Interviewer: The target is a bacterial HTH arsR-type domain-containing protein.

Target sequence: MSIADALFSPAQAKVLTWVFGQPERWFHVNELIRLTGLGSASVQRELKRLEQSGLAQAERVGNLRRYRANAASPVFAEIASLTKKTLAVVPVIQAALEPLRDRIVLALVFGSVAKGTEHAASDIDLLVVSDTVSWSDLLACLAGTESTLGRPVNPSCYTVAEFQERVADPNSFVSRVLAQPLLLLWGSPHGLGAAG

Starting binder: MPSFLSAYGSPEFRAIYRLFVSNLERNRRFLPEFSDKDLEDKRRDTRELIREFAPVAGKSPELARALELLREMLREIERVLERRRRAR

Modelled complex:
């Protein structure tokens, strides 16, 4: 049983993952439905609970409501830190890699974190596909994430051509990675030639 | 965002260095799982990193250690490839 499972319901955990994993970001309700995979009623119920408790703030923009973690909450820092260390691997890595976003074709997490078998000290395995982003660029963006996540991120980087060549080889490291559970950050391996 | 070597001397360098070391140690654990082609690509990439680090390794104990770790990684890759050649 993970720390998060002991503290939160699955629905709460999924909403907290995004709201407190990227606490500076405003989220529309439809966006959170897509990001969490939850139904509309479930997302709205969890967001209402966060708003009523003062953990999230809500704002009307045109016809739509948007939500963000409430930095004025007396426990904001504690909830954000707990969330980032236990739930929010994907949102934290996305935020760290945001300066490179337009240059990244595919980003995904694999290994024990994606399989749900990780320990608190387990490394986070990241695979990135880009024609212009180097391994050094990734390390520079990711260097601050260890203190945030409580564990290091281990990136692998491939060009599009390299990735496609490896996908065609069933014995490659990439093919073995793609055969296991994955957490997608951006893009899809199927769009780059991976078999479904 | 500064590249790894360009971050030398900055407050961020120590964090980048720790991640670099962690990544090298983790990559060594994966070596037996790579195909020959994966290993050949990793050998090429490791040689390139060695070429980048060699001129600056004298600037700090961290950069010297990074170069040492890269050379150890290269030796391990070559050892695995040689073992596979003999087993054929």

All structures and binding effects here are computed rather than measured. What does R18→K/N23→D do to the binder?

Designer: R18 only grazes target E146, while N23 lies against target W135 and N154 and hydrogen-bonds to the V153 backbone. The candidate underperforms the starting design in silico. No reliable bound arrangement emerges, perhaps because a negative charge is unwelcome beside the tryptophan, though either mutation could be responsible.

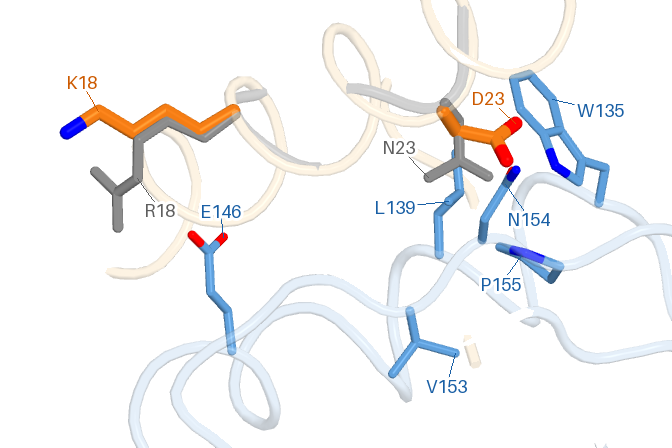
N23→D/R18→K is overlaid on the starting pose near target W135, E146 and N154, with old side chains gray, new ones orange and target residues blue. Dashes in these pictures mark polar contacts in a single prediction; the text goes by what most predictions agree on, which may be fewer bonds.

Interviewer: What about F20→L/D38→E, also on the starting design?

Designer: F20 rests on target W135 and L139, while D38 pairs with target R166 and contacts F173, including its backbone. The modelled interface improves greatly, making this the current lead. L20 keeps the same partners, and E38 adds contact with target S172 and a hydrogen bond to the V174 backbone. Binder P2 and F4 also join the interface. Glutamate's longer reach may help, but leucine could share the credit.

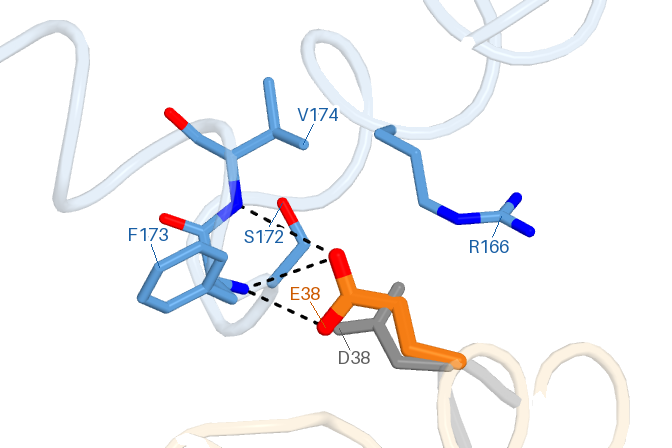
D38→E is shown with target R166, S172, F173 and V174.

Interviewer: How does F4→L/N23→F fare?

Designer: F4 touches target S136 and L139, and N23 now hydrogen-bonds with target W135, N154 and P155. The calculation strongly disfavors the pair. The binder has no convincing placement, possibly because phenylalanine is bulky and cannot form asparagine's side-chain hydrogen bonds.

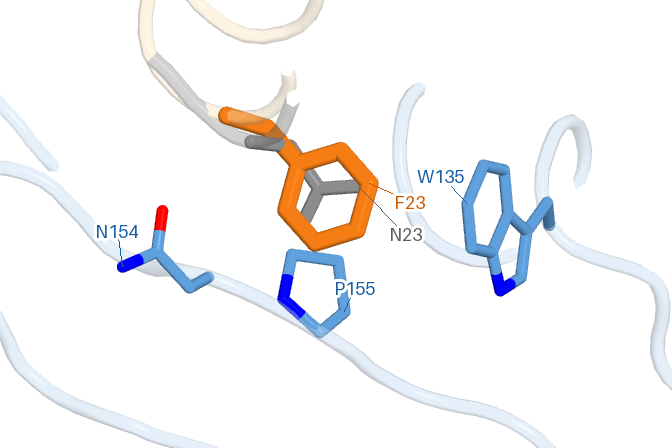
N23→F is shown beside target W135, N154 and P155.

Interviewer: And L19→E?

Designer: L19 sits against target L139 and L142. With glutamate, the modelled interface deteriorates sharply. E19 touches target L139 and A143 but leaves L142, and binder F4, A15 and I16 lose contacts, though others appear elsewhere. Burying a charge among nonpolar side chains is the likely cost.

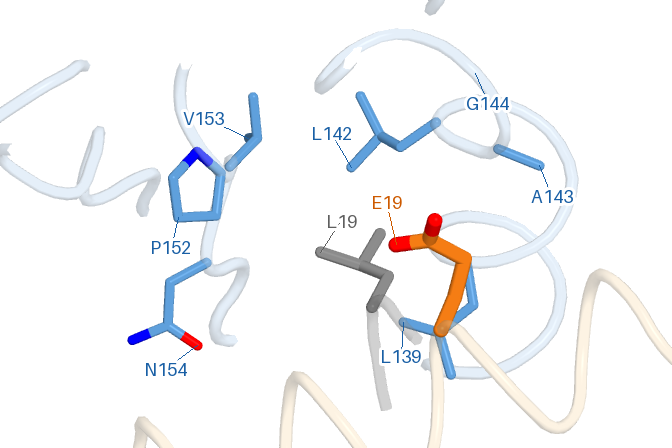
L19→E is shown near target L139, L142 and A143.

Interviewer: What happens with L20→V/F34→L?

Designer: L20 covers target W135 and L139, and F34 meets target F173. This candidate falls far behind the current lead in silico, with no dependable pose. Both side chains shrink, which may leave the two hydrophobic patches poorly filled.

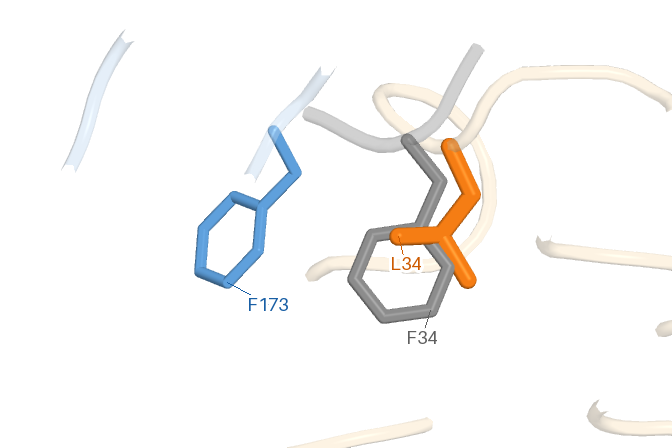
F34→L is shown next to target F173.

Interviewer: What about R18→H/R44→Q?

Designer: R18 brushes target E146, and R44 forms a salt bridge with target E162. The pair is heavily disfavored by the calculation. H18 keeps its marginal contact, whereas Q44 has no stable partner. The lost charge pairing seems the likelier cause, although it is not tested alone.

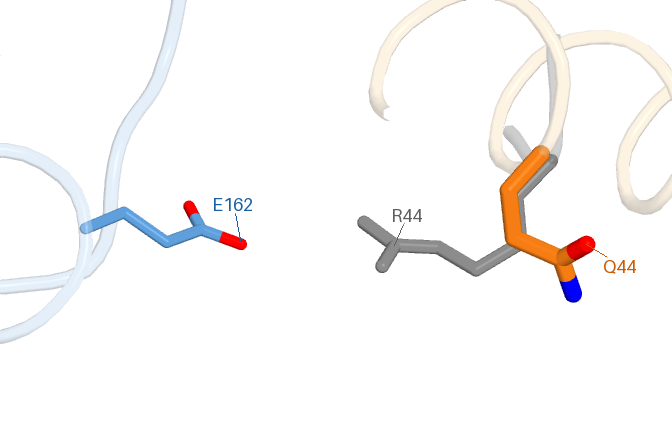
R44→Q is shown with target E162.

Interviewer: How about I16→W?

Designer: I16 lies over target A140 and A143. Tryptophan underperforms in silico. It contacts target L139 instead, while binder P2 and F4 shift onto target A140. The shallow alanine surface probably suits a more compact side chain.

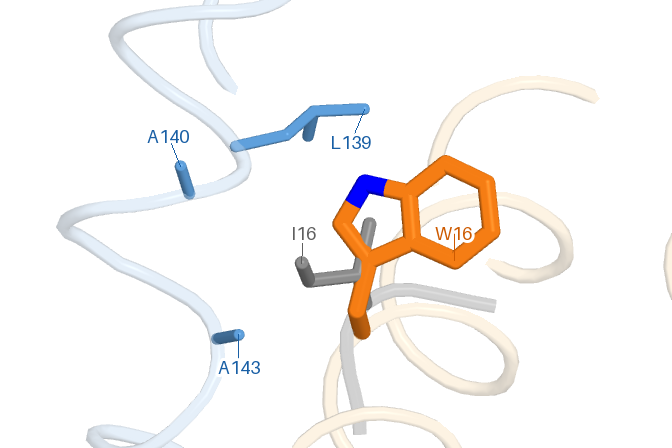
I16→W is shown against target L139, A140 and A143.

Interviewer: And I16→P/L49→I?

Designer: I16 covers those same alanines, and L49 leans on target W135. The modelled interface deteriorates severely, leaving no trustworthy complex. Proline lacks the backbone hydrogen a helix needs, so it plausibly distorts the binder's second helix, though the isoleucine may contribute.

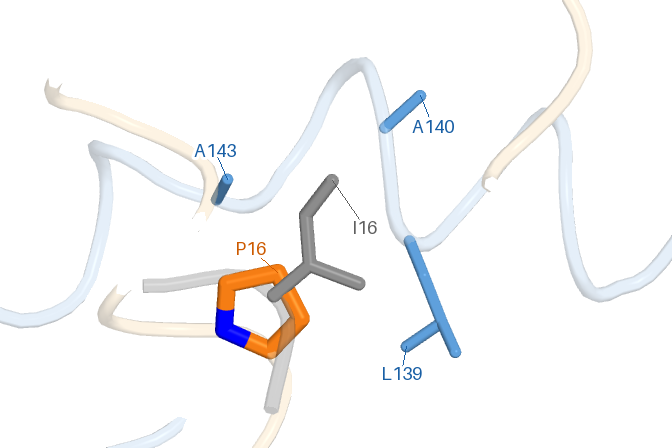
I16→P is shown near target L139, A140 and A143.

Interviewer: What does P55→A do?

Designer: P55 sits in the binder's third helix, without lasting target contact. Alanine is favored by the calculation and joins the current lead. It has no steady partner either, but the binder's S3 backbone gains a hydrogen bond to target S136, while binder P2 and N23 lose some packing. These shifts do not clearly explain the gain; a more regular helix might.

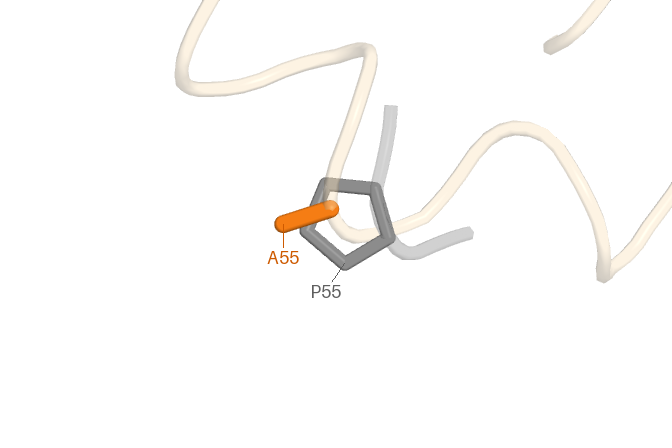
P55→A is shown with no target residue close enough to draw.

Interviewer: What comes of N23→S/L49→V?

Designer: N23 hydrogen-bonds with target W135, N154 and P155, and L49 touches that same tryptophan. The candidate comes out about level in silico, so the current lead stays. S23 bonds with target N154, while V49 and binder L20 both lose target W135. A small, neutral polar residue seems tolerable at 23, and the L49 contact looks dispensable here.

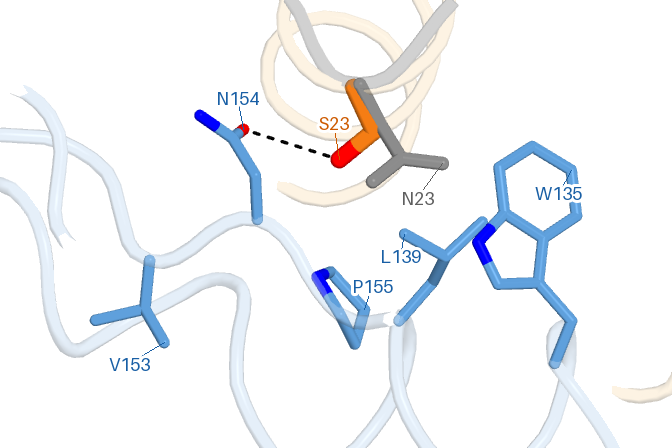
N23→S is shown among target W135, N154 and P155.

Interviewer: How does A15→R/N27→Q compare?

Designer: A15 rests on target A143, and N27 scarcely reaches target P155 and S156. This candidate outperforms the current lead in silico and replaces it. R15 only skims target A143, but Q27 hydrogen-bonds to target S156. The longer amide may supply the needed reach, though the mutations' effects cannot be separated.

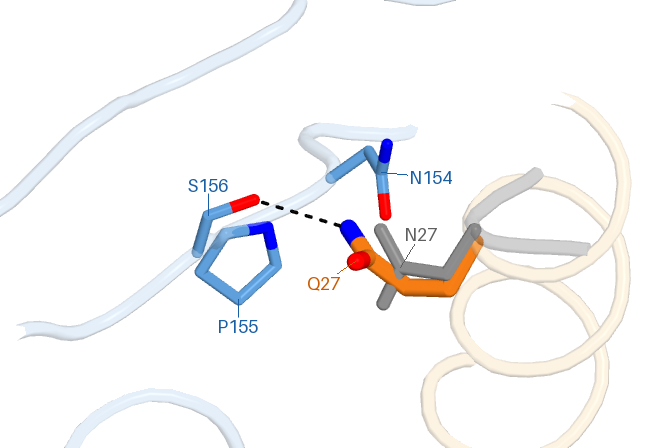
N27→Q is shown beside target N154, P155 and S156.

Interviewer: And Q27→N/E38→D?

Designer: Q27 bonds to target S156, while E38 nestles against target R166, S172 and F173 and bonds to the F173 and V174 backbone. The calculation strongly disfavors this pair and finds no reliable pose. Each side chain keeps its functional group but loses a carbon, suggesting that length matters at one or both sites.

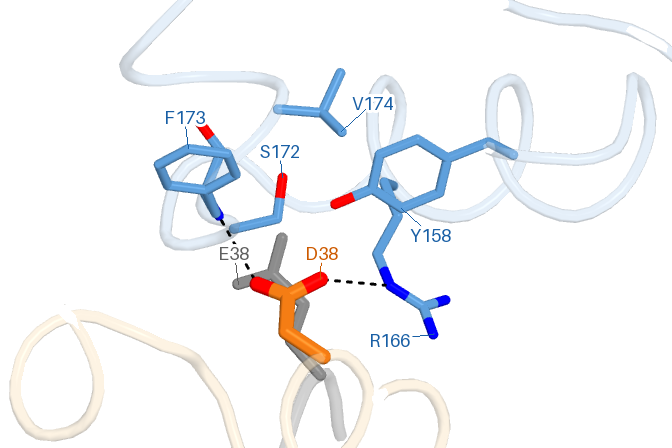
E38→D is shown near target R166, S172, F173 and V174.

Interviewer: What about P2→H/S35→T?

Designer: Both are loop residues, P2 grazing target S136 and S35 brushing target D169, N171 and S172. The modelled interface is about as good as before, and neither mutation is kept. H2 has no persistent contact, T35 settles on target S172, and target S136 trades binder F4 for the M1 backbone. These peripheral changes may be minor or cancel out.

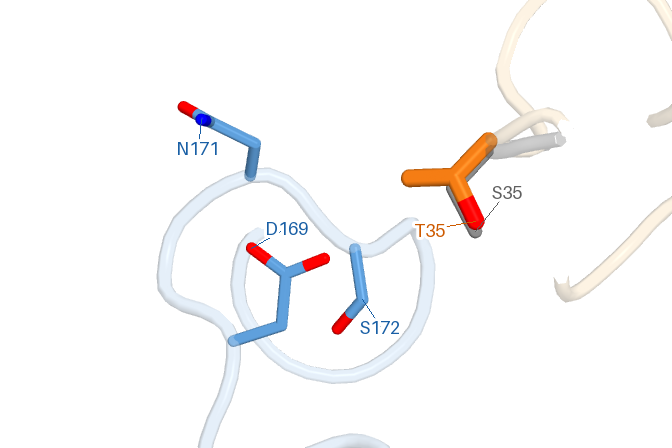
S35→T is shown with target D169, N171 and S172.

Interviewer: How does L19→V/R26→Q fare?

Designer: L19 contacts target L139, L142 and A143, while R26 forms a salt bridge with target D125 and lies along N154. The candidate underperforms in silico. V19 retains its partners and Q26 still touches target N154, so the missing salt bridge is the main suspect, although valine may also fit less snugly.

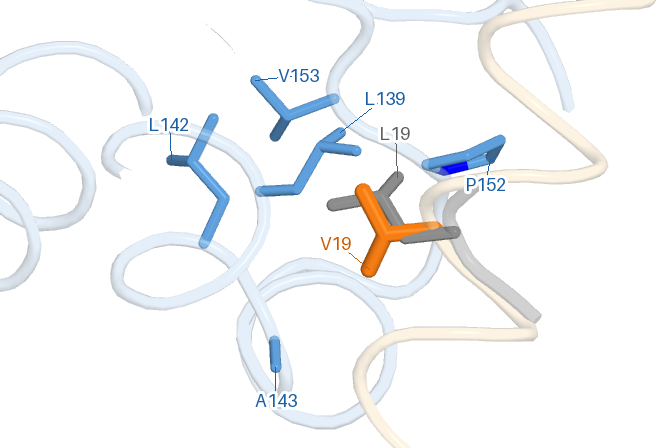
L19→V is shown against target L139, L142 and A143.

Interviewer: What happens with N23→E?

Designer: N23 hydrogen-bonds to target W135, N154 and the P155 backbone. The modelled interface deteriorates drastically, and no credible bound arrangement remains. Taken with the aspartate, phenylalanine and serine candidates, this suggests a site that accepts small, neutral polar groups but resists negative charge or bulk.

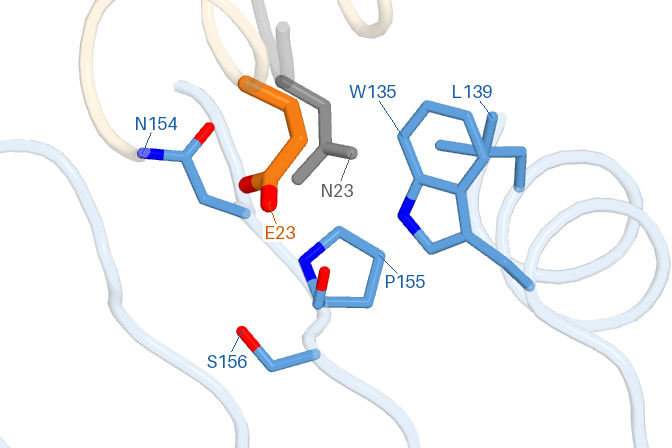
N23→E is shown beside target W135, N154 and P155.

Interviewer: Which design is best overall?

Designer: The one carrying A15→R/F20→L/N27→Q/D38→E/P55→A. It far outperforms the start in silico, with a confidently predicted interface.

Final binder: MPSFLSAYGSPEFRRIYRLLVSNLERQRRFLPEFSDKELEDKRRDTRELIREFAAVAGKSPELARALELLREMLREIERVLERRRRAR

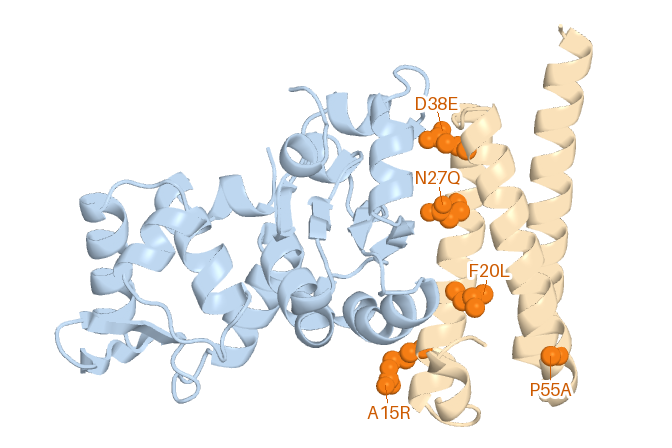
The whole final complex shows the target in pale blue, the binder in pale orange and side chains that differ from the start as orange spheres.

Interviewer: So what does this target want from a binder?

Designer: The predictions favor two hydrophobic patches. Aliphatic binder residues I16, L19 and L20 cover the target helix from W135 to A143, while aromatic binder residues F30 and F34 meet target F173.

They also favor polar groups of suitable length: a small neutral one at binder position 23, glutamine at 27 reaching target S156, and glutamate at 38 reaching the target backbone at F173 and V174. Binder R26, D41 and R44 complement the charges of target D125, R166 and E162, respectively.

The calculations argue against negative charge at binder positions 19 and 23, and tryptophan at 16. Less certainly, because the evidence comes mostly from paired mutations, they discourage helical prolines, bulk at 23, shortening the side chains at 20, 27, 34 or 38, and removing the salt-bridging arginines.